Scientist: The target is a GRAM domain-containing protein from Sphingopyxis.

Target sequence: MAHDLRPGEQAIDNWTLFYHPPGGGKYNGKLTVTNQRLLYDAKLEASLIGVLTNHVVAGQLAIEKDTITDIEVQRKLFSKKATVTLTDGSRHIFDYGALNIDKCVAAMEAR

Starting binder: DEWEFIKNMSPKEFRKFRTGFAKYLRDNEENLEMLVKALKSIKAAFISYGREKLFAEFIRFVKGQGSEAVQIFIAQQ

The predicted pose of the binder on its target:
Amino acid sequence: MAHDLRPGEQAIDNWTLFYHPPGGGKYNGKLTVTNQRLLYDAKLEASLIGVLTNHVVAGQLAIEKDTITDIEVQRKLFSKKATVTLTDGSRHIFDYGALNIDKCVAAMEAR
Amino acid sequence: DEWEFIKNMSPKEFRKFRTGFAKYLRDNEENLEMLVKALKSIKAAFISYGREKLFAEFIRFVKGQGSEAVQIFIAQQ
């Protein structure tokens, strides 16, 4: 579940939310925001069927805050999204659904 | 507060709200943790604005949508 933190790196907070990578797809997992990075660990959604199978494949993403060029926030009633654009032009979408994303965005913007 | 509109929500706005939430449930049913958190946040908002009876109507409506998140939430209440 966890990325190893670097010396001097401190976790600010974490959120369970959807992630949409640039190439398509939708993941459910945990975003941990540190003073240096955005770290995303995909996880199997706990459902009645999922509990019975207990088979999980975790995806891992690490974004350096220094590579972020823009954070665009959309606050639709049931889709609060942060679109994070990197220096390579890739767009990474974090969707907190119906939940308030403001603390997450503030953490992304913190140095 | 993102739920402040619940305080003075009209019957027309309530119908739009519950229909919008039903779509959200169907589109996101595989993500029960987020759905349960959303339901808890919505419940807290209805209670904080004195609209508990309207929340009862809301949850009755969404229970008919067959979502596991609704069933889990109800079992926790």
């Amino acid at each position: 579940m966890a990325h190893d933190l670097r010396p001097g790196e401190q976790a600010i907070d974490n959120w369970t939310l959807f992630y949409h990578p640039p190439g398509g797809g939708k993941y459910n997992g945990k975003l941990t925001v540190t003073n240096q990075r955005l770290l995303y660990d995909a996880k199997l959604e706990a459902s009645l069927i999922g509990v019975l199978t207990n088979h999980v494949v975790a995806g891992q993403l690490a974004i350096e805050k220094d590579t972020i060029t823009d954070i665009e926030v959309q606050r639709k009633l049931f889709s609060k999204k942060a679109t994070v654009t990197l220096t390579d032009g890739s767009r990474h979408i974090f969707d907190y659904g119906a939940l308030n994303i403001d603390k997450c965005v503030a953490a992304m913007e913190a140095r | 507060d993102e739920w402040e509109f619940i305080k003075n929500m009209s019957p027309k706005e309530f119908r739009k709200f519950r229909t919008g939430f039903a779509k959200y449930l169907r589109d996101n049913e595989e993500n029960l943790e987020m759905l349960v958190k959303a339901l808890k946040s919505i419940k807290a908002a209805f209670i904080s604005y004195g609209r508990e009876k309207l929340f009862a109507e809301f949850i009755r409506f969404v229970k008919g949508q067959g979502s596991e998140a609704v069933q889990i939430f109800i079992a926790q209440q």

Everything said here about structure and binding comes from computational prediction, not measurement.

In the first trial, could Ala38 to Arg cost the binder some of its grip on the target?

Colleague: Yes, the predicted grip loosens greatly. Ala38, in the binder's third helix, just grazes the target's Ala98 and Leu99. With arginine there is no reliable placement of the binder, perhaps because a long, charged side chain crowds that nonpolar spot.

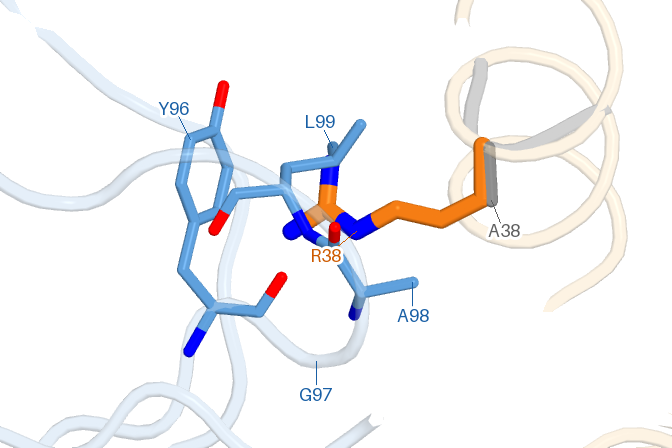
Ala38 to Arg, overlaid on the earlier pose near target Tyr96 to Leu99, with the old side chain gray, the new one orange and target residues blue. Dashes in these pictures mark polar contacts in a single prediction; the discussion ignores those that don't recur across predictions.

Scientist: Is a variant with Glu2 to Phe, Phe5 to Met and Glu68 to Lys expected to keep, gain or lose binding?

Colleague: It is likely to lose a great deal. Binder Glu2 hydrogen-bonds to target Asn100, which phenylalanine's side chain cannot do. Phe5 rests on target Leu77, while Glu68 has no lasting contact. The variant's position is uncertain, and no single edit can be blamed.

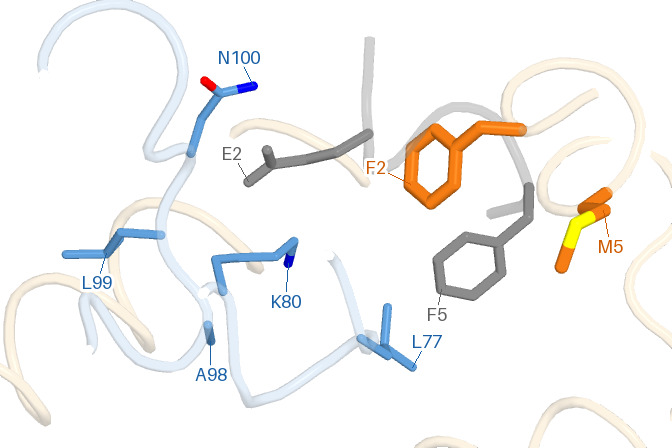
Glu2 to Phe and Phe5 to Met, overlaid on the earlier pose near target Leu77 and Asn100.

Scientist: Would you expect Phe17 to His to help the binder engage the target?

Colleague: No, it should hinder engagement severely. Phe17, in the binder's second helix, lies against Leu77 and Phe78 in a target loop. Histidine leaves no dependable pose, probably because its polar ring suits those greasy neighbours poorly.

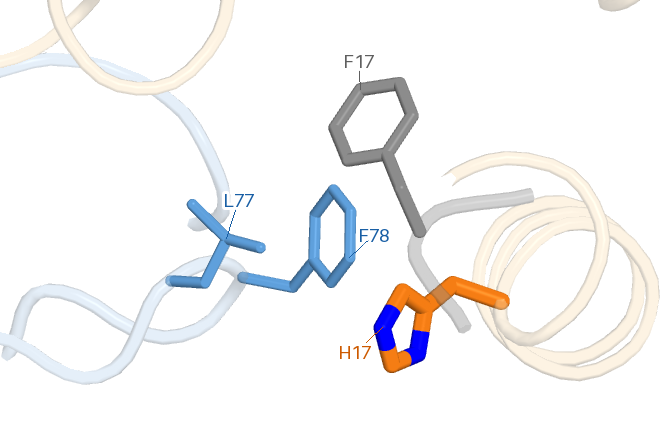
Phe17 to His, overlaid on the earlier pose beside target Leu77 and Phe78.

Scientist: With Glu2 to Tyr, Glu33 to Ser and Met34 to Phe, does the binder hold on more or less avidly than the best design so far?

Colleague: Far less avidly, by prediction, and without a settled pose. Besides Glu2's bond to target Asn100, this disturbs two third-helix anchors. Glu33 hydrogen-bonds to target Thr16 and forms a salt bridge with Lys43, which serine cannot replace. Met34 spreads over target Thr16, Leu17, Phe18 and Tyr96. Any of the edits could contribute.

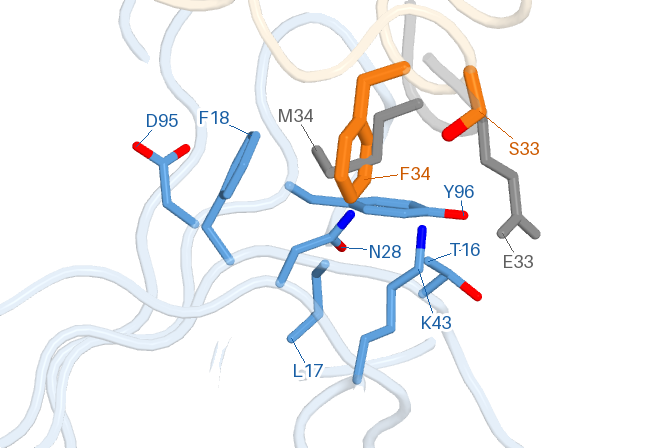
Met34 to Phe and Glu33 to Ser near target Thr16, Phe18, Lys43 and Tyr96.

Scientist: Would you keep or drop a variant with Phe5 to Met, Phe21 to Arg and Asn31 to Thr?

Colleague: Drop it; predicted binding suffers badly. Binder Phe5 and Phe21 cover the target's Leu77 and Phe78 respectively, and loop residue Asn31 touches target Phe18 and hydrogen-bonds to target Asn28. No convincing complex forms. A charge beside Phe78 may be costly, but this trial cannot separate the edits.

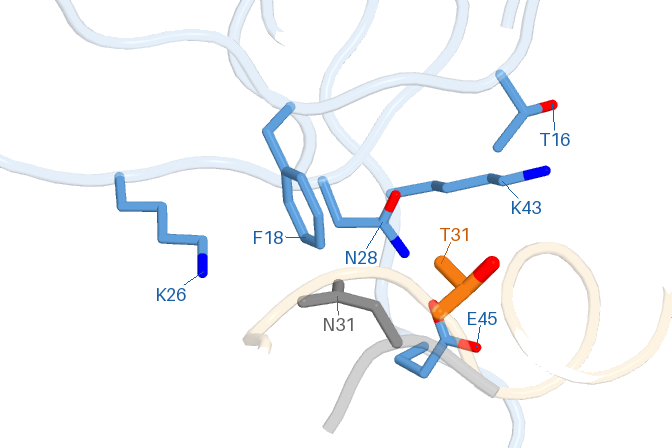
Asn31 to Thr, overlaid on the earlier pose near target Phe18 and Asn28.

Scientist: True or false: Trp3 to Pro would cost the binder some binding.

Colleague: True, a large loss is predicted. Trp3, in the binder's first helix, leans on target Leu77. Proline removes that broad ring and constrains the backbone, either of which might explain why the binder finds no clear position.

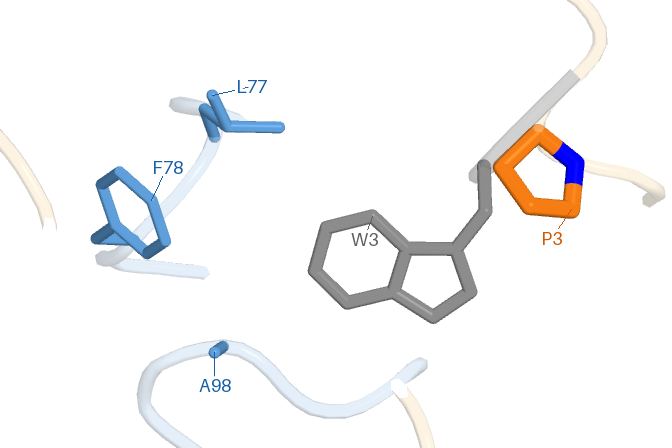
Trp3 to Pro, overlaid on the earlier pose near target Leu77 and Phe78.

Scientist: Could Phe21 to Ile loosen the grip?

Colleague: Yes, the modelled grip loosens sharply, and the pose becomes unreliable. Isoleucine is hydrophobic too, but it is shorter and branches next to the backbone, so it may not reach target Phe78 as the binder's ring does.

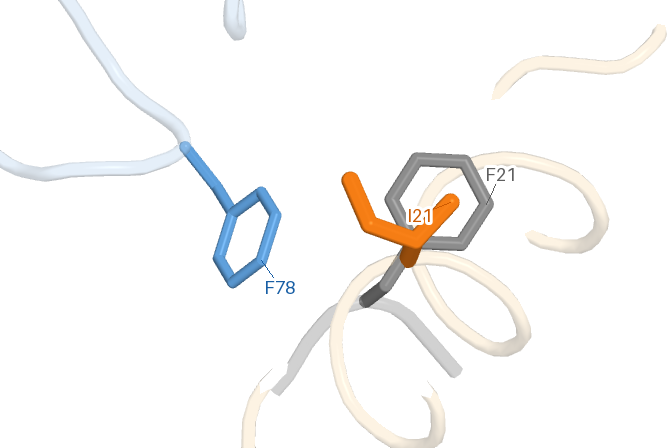
Phe21 to Ile beside target Phe78.

Scientist: Is Met34 to Phe, on its own, expected to keep, gain or lose binding?

Colleague: It is likely to lose heavily, with no trustworthy pose. Flexible methionine can follow the target's strand surface around Phe18 and Tyr96, where a rigid ring presumably fits badly. This edit alone could account for the earlier triple's loss.

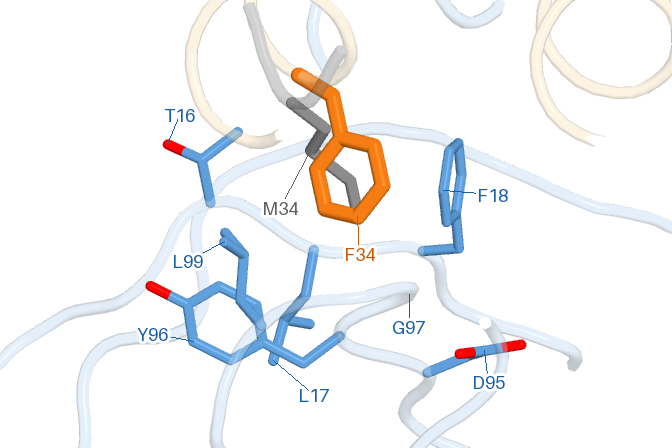
Met34 to Phe near target Thr16, Leu17, Phe18 and Tyr96.

Scientist: Would you expect Tyr24 to Leu to help engagement?

Colleague: No, it should hinder it greatly. Tyr24, in the binder's second helix, spans the target's Phe78, Gly97 and Ala98. Leucine gives no firm placement, perhaps because it is too short to bridge those two stretches of chain.

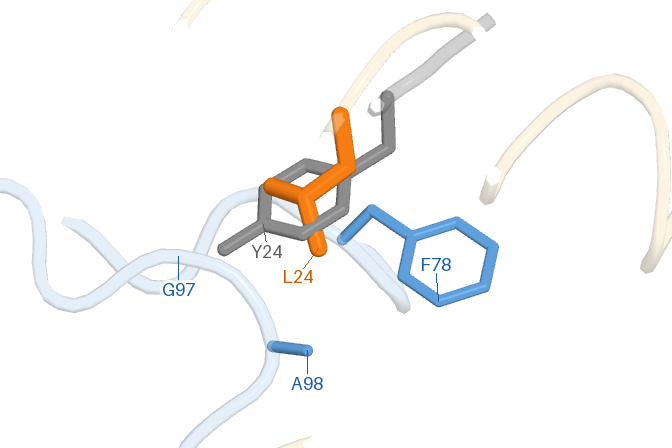
Tyr24 to Leu near target Phe78, Gly97 and Ala98.

Scientist: Does the Ala38 to Phe variant bind more or less avidly?

Colleague: Less avidly in the prediction, though the drop is milder than with arginine. The light touch on target Ala98 and Leu99 again gives way to an uncertain pose. Since even a nonpolar ring does poorly, size looks like the problem.

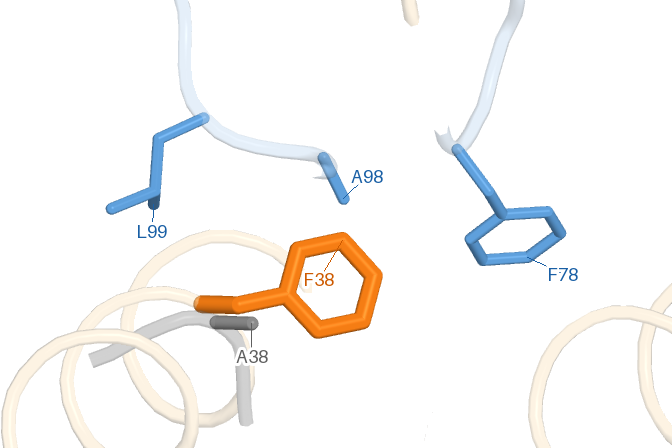
Ala38 to Phe near target Phe78, Ala98 and Leu99.

Scientist: Would you keep or drop Glu2 to Lys?

Colleague: Drop it; computed binding falls steeply, and the binder cannot be placed reliably. Glu2 can accept a hydrogen bond from target Asn100, whereas lysine only donates and reverses the charge. Repulsion from the target's nearby Lys80 may also matter.

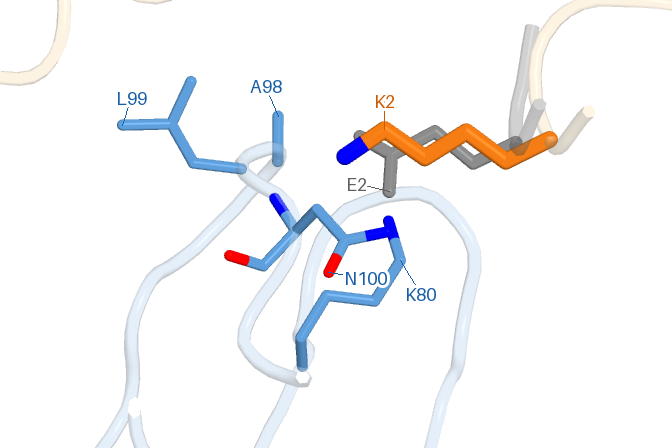
Glu2 to Lys, overlaid on the earlier pose near target Lys80 and Asn100.

Scientist: True or false: Phe21 to Met would cost some binding.

Colleague: False; predicted binding is about the same. Methionine still meets target Phe78, although binder Met34 slips off target Thr16 and Leu17. Set beside isoleucine, this suggests that reach and shape matter more than aromaticity. With no clear gain, Phe21 stays.

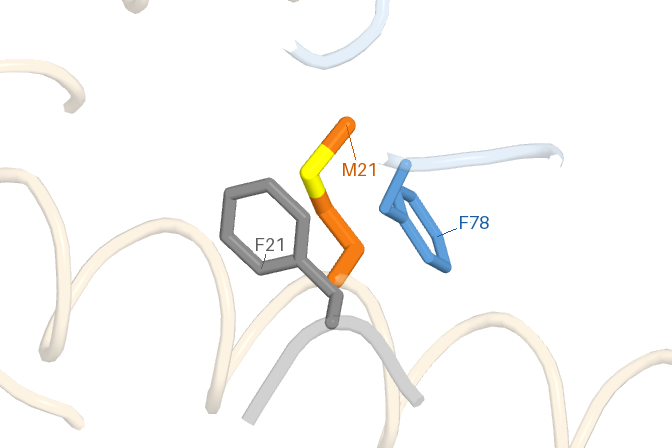
Phe21 to Met beside target Phe78.

Scientist: Could Ala38 to Ser cost the binder some grip?

Colleague: No, the predicted grip tightens greatly, making this the best design so far. Serine brushes target Ala98 and Leu99 just as alanine does, while binder Met34 trades target Thr16 and Leu17 for Gly97. A small side chain seems to fit, but the contacts don't explain so large a gain.

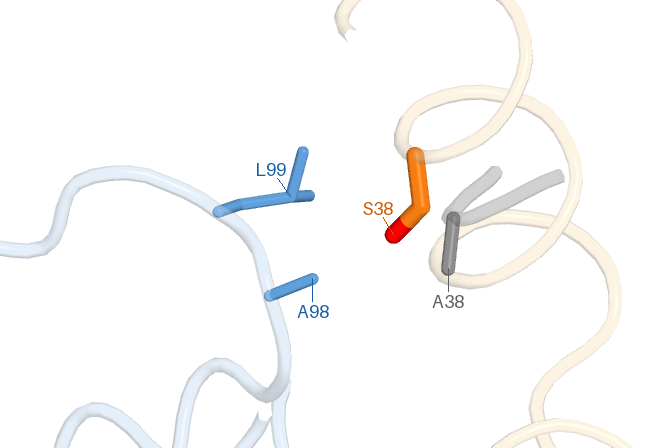
Ala38 to Ser beside target Ala98 and Leu99.

Scientist: With Ser38 in place, is Gly20 to Ala expected to keep, gain or lose binding?

Colleague: It is likely to gain, and it is carried forward. Binder Gly20 hardly reaches target Phe78, whereas alanine's methyl sits against the ring and may also steady the second helix. Binder Glu2 picks up target Leu77, although Glu30 loses target Phe18 and Asn31 loses its hydrogen bond to target Asn28.

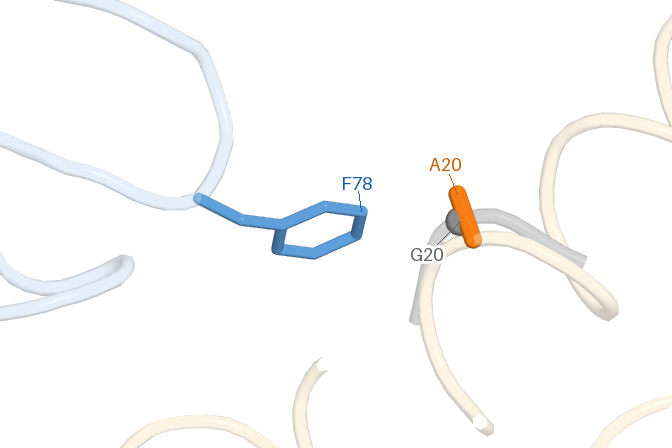
Gly20 to Ala beside target Phe78.

Scientist: Would you expect Phe5 to Pro, Tyr24 to Arg and Glu33 to Phe together to help?

Colleague: No, they should hinder engagement badly, leaving no credible pose. Proline puts the first helix's contact with target Leu77 at risk. Tyr24 both packs and hydrogen-bonds to the backbone of target Ala98, and Glu33 hydrogen-bonds to target Thr16. All three roles change, so the cause is unresolved.

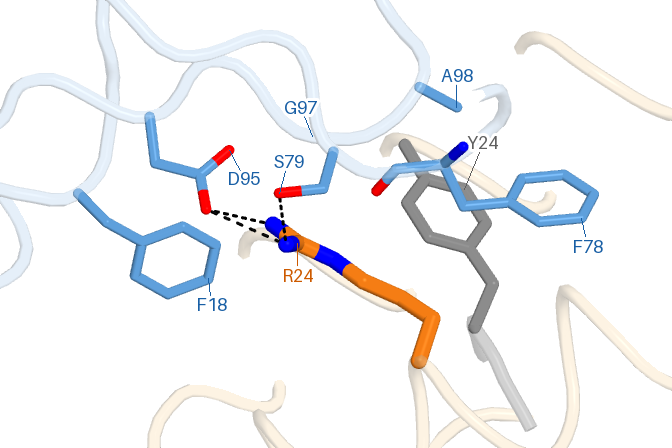
Tyr24 to Arg near target Phe78, Gly97 and Ala98.

Scientist: Does Ser41 to Glu bind more or less avidly than the best design so far?

Colleague: Less avidly, as modelled. Either side chain, in the binder's third helix, only skims target Leu99, so the contacts offer little explanation. Glutamate may bring charge near a nonpolar residue without any compensating packing.

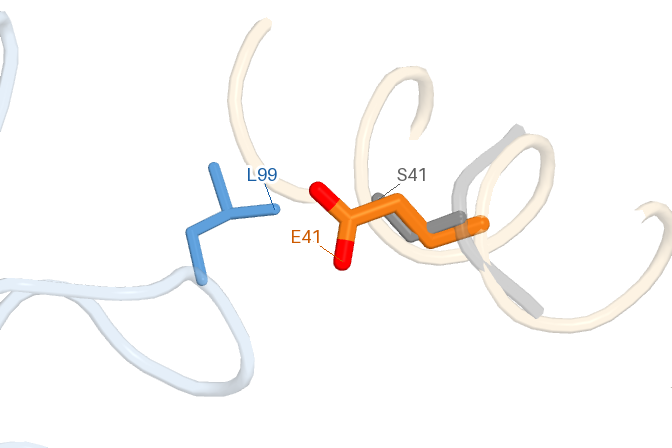
Ser41 to Glu beside target Leu99.

Scientist: Would you keep or drop Phe21 to Leu with Glu33 to Lys and Lys37 to Leu?

Colleague: Drop it; predicted binding suffers greatly and the pose is doubtful. The edits alter the binder's packing on target Phe78, its hydrogen bond to Thr16 and Lys37's contact with Leu99. Lysine's long hydrocarbon stem may suit that last contact, but the individual effects are unknown.

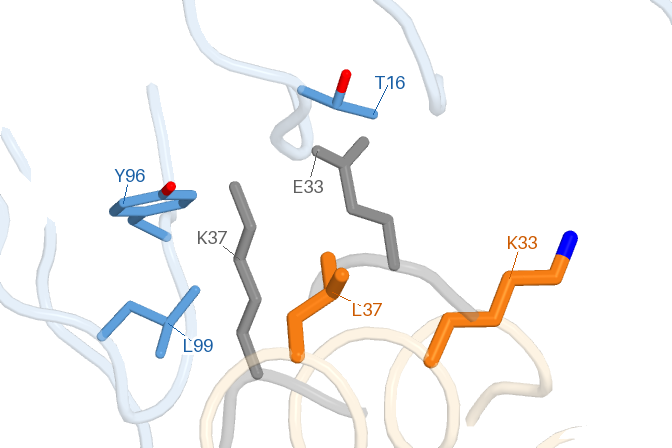
Lys37 to Leu and Glu33 to Lys, overlaid on the earlier pose near target Thr16, Tyr96 and Leu99.

Scientist: True or false: Met34 to Thr would cost some binding.

Colleague: True, much of the predicted binding is lost, along with any definite pose. Binder Met34 now covers target Phe18, Tyr96, Gly97 and Leu99, probably too wide a patch for short, polar threonine. Given phenylalanine's result, both length and flexibility seem important.

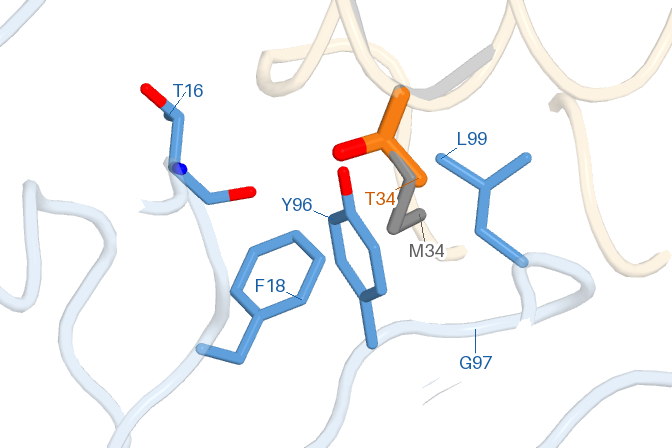
Met34 to Thr, overlaid on the earlier pose near target Phe18, Tyr96, Gly97 and Leu99.

Scientist: Could Phe17 to Leu, Ala20 to Glu and Ser41 to Glu together loosen the grip?

Colleague: No, the predicted grip tightens, and all three are kept. Binder Leu17 gives up target Leu77 but holds Phe78, which Glu20 also touches, presumably through its nonpolar stem. Glu41 now lies against target Leu99, and binder Asn28 gains a hydrogen bond to target Lys26. No edit can be singled out, and since Glu41 alone is unfavorable, context appears to matter.

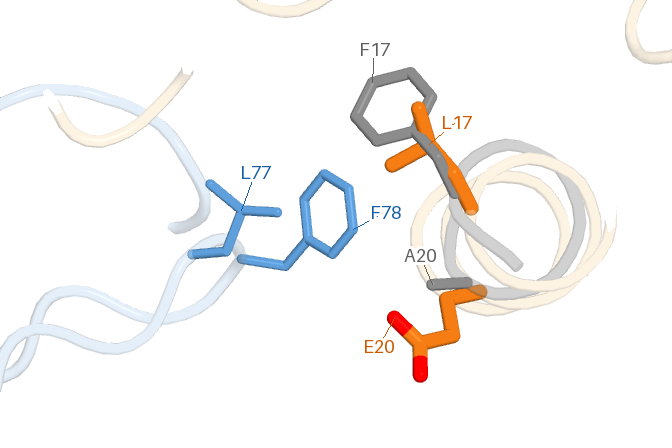
Phe17 to Leu and Ala20 to Glu near target Leu77 and Phe78.

Scientist: Which design is best overall?

Colleague: That one, carrying Leu17, Glu20, Ser38 and Glu41. It is predicted to bind far better than the start, with a confidently modelled interface.

Final binder: DEWEFIKNMSPKEFRKLRTEFAKYLRDNEENLEMLVKSLKEIKAAFISYGREKLFAEFIRFVKGQGSEAVQIFIAQQ

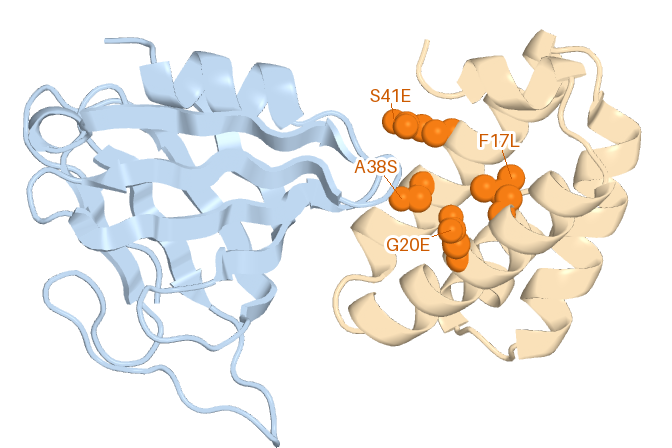
The final complex, with the target pale blue, the binder pale orange and side chains that differ from the start as orange spheres.

Scientist: What does this target want from a binder?

Colleague: The predictions favor nonpolar cover for two patches. The target's Leu77 and Phe78 loop takes binder Trp3 and Phe5, a hydrophobic residue at 17, more than glycine at 20, and phenylalanine or methionine at 21. Tyr24 bridges to the second patch, the target's Phe18 and Tyr96 to Leu99. That surface suits flexible Met34, with Lys37 and Glu41 against Leu99 and a small residue, preferably serine, at 38.

Polar contacts line the edges: binder Glu2 pairs with target Lys80, binder Asp27 and Asn28 bond to target Lys26, and binder Glu30 and Asn31 to target Asn28 and Thr16 respectively.

The predictions argue against bulk at 38, a ring or a short polar residue at 34, lysine at 2, proline at 3, histidine at 17, isoleucine at 21, leucine at 24, and glutamate at 41 as a lone edit.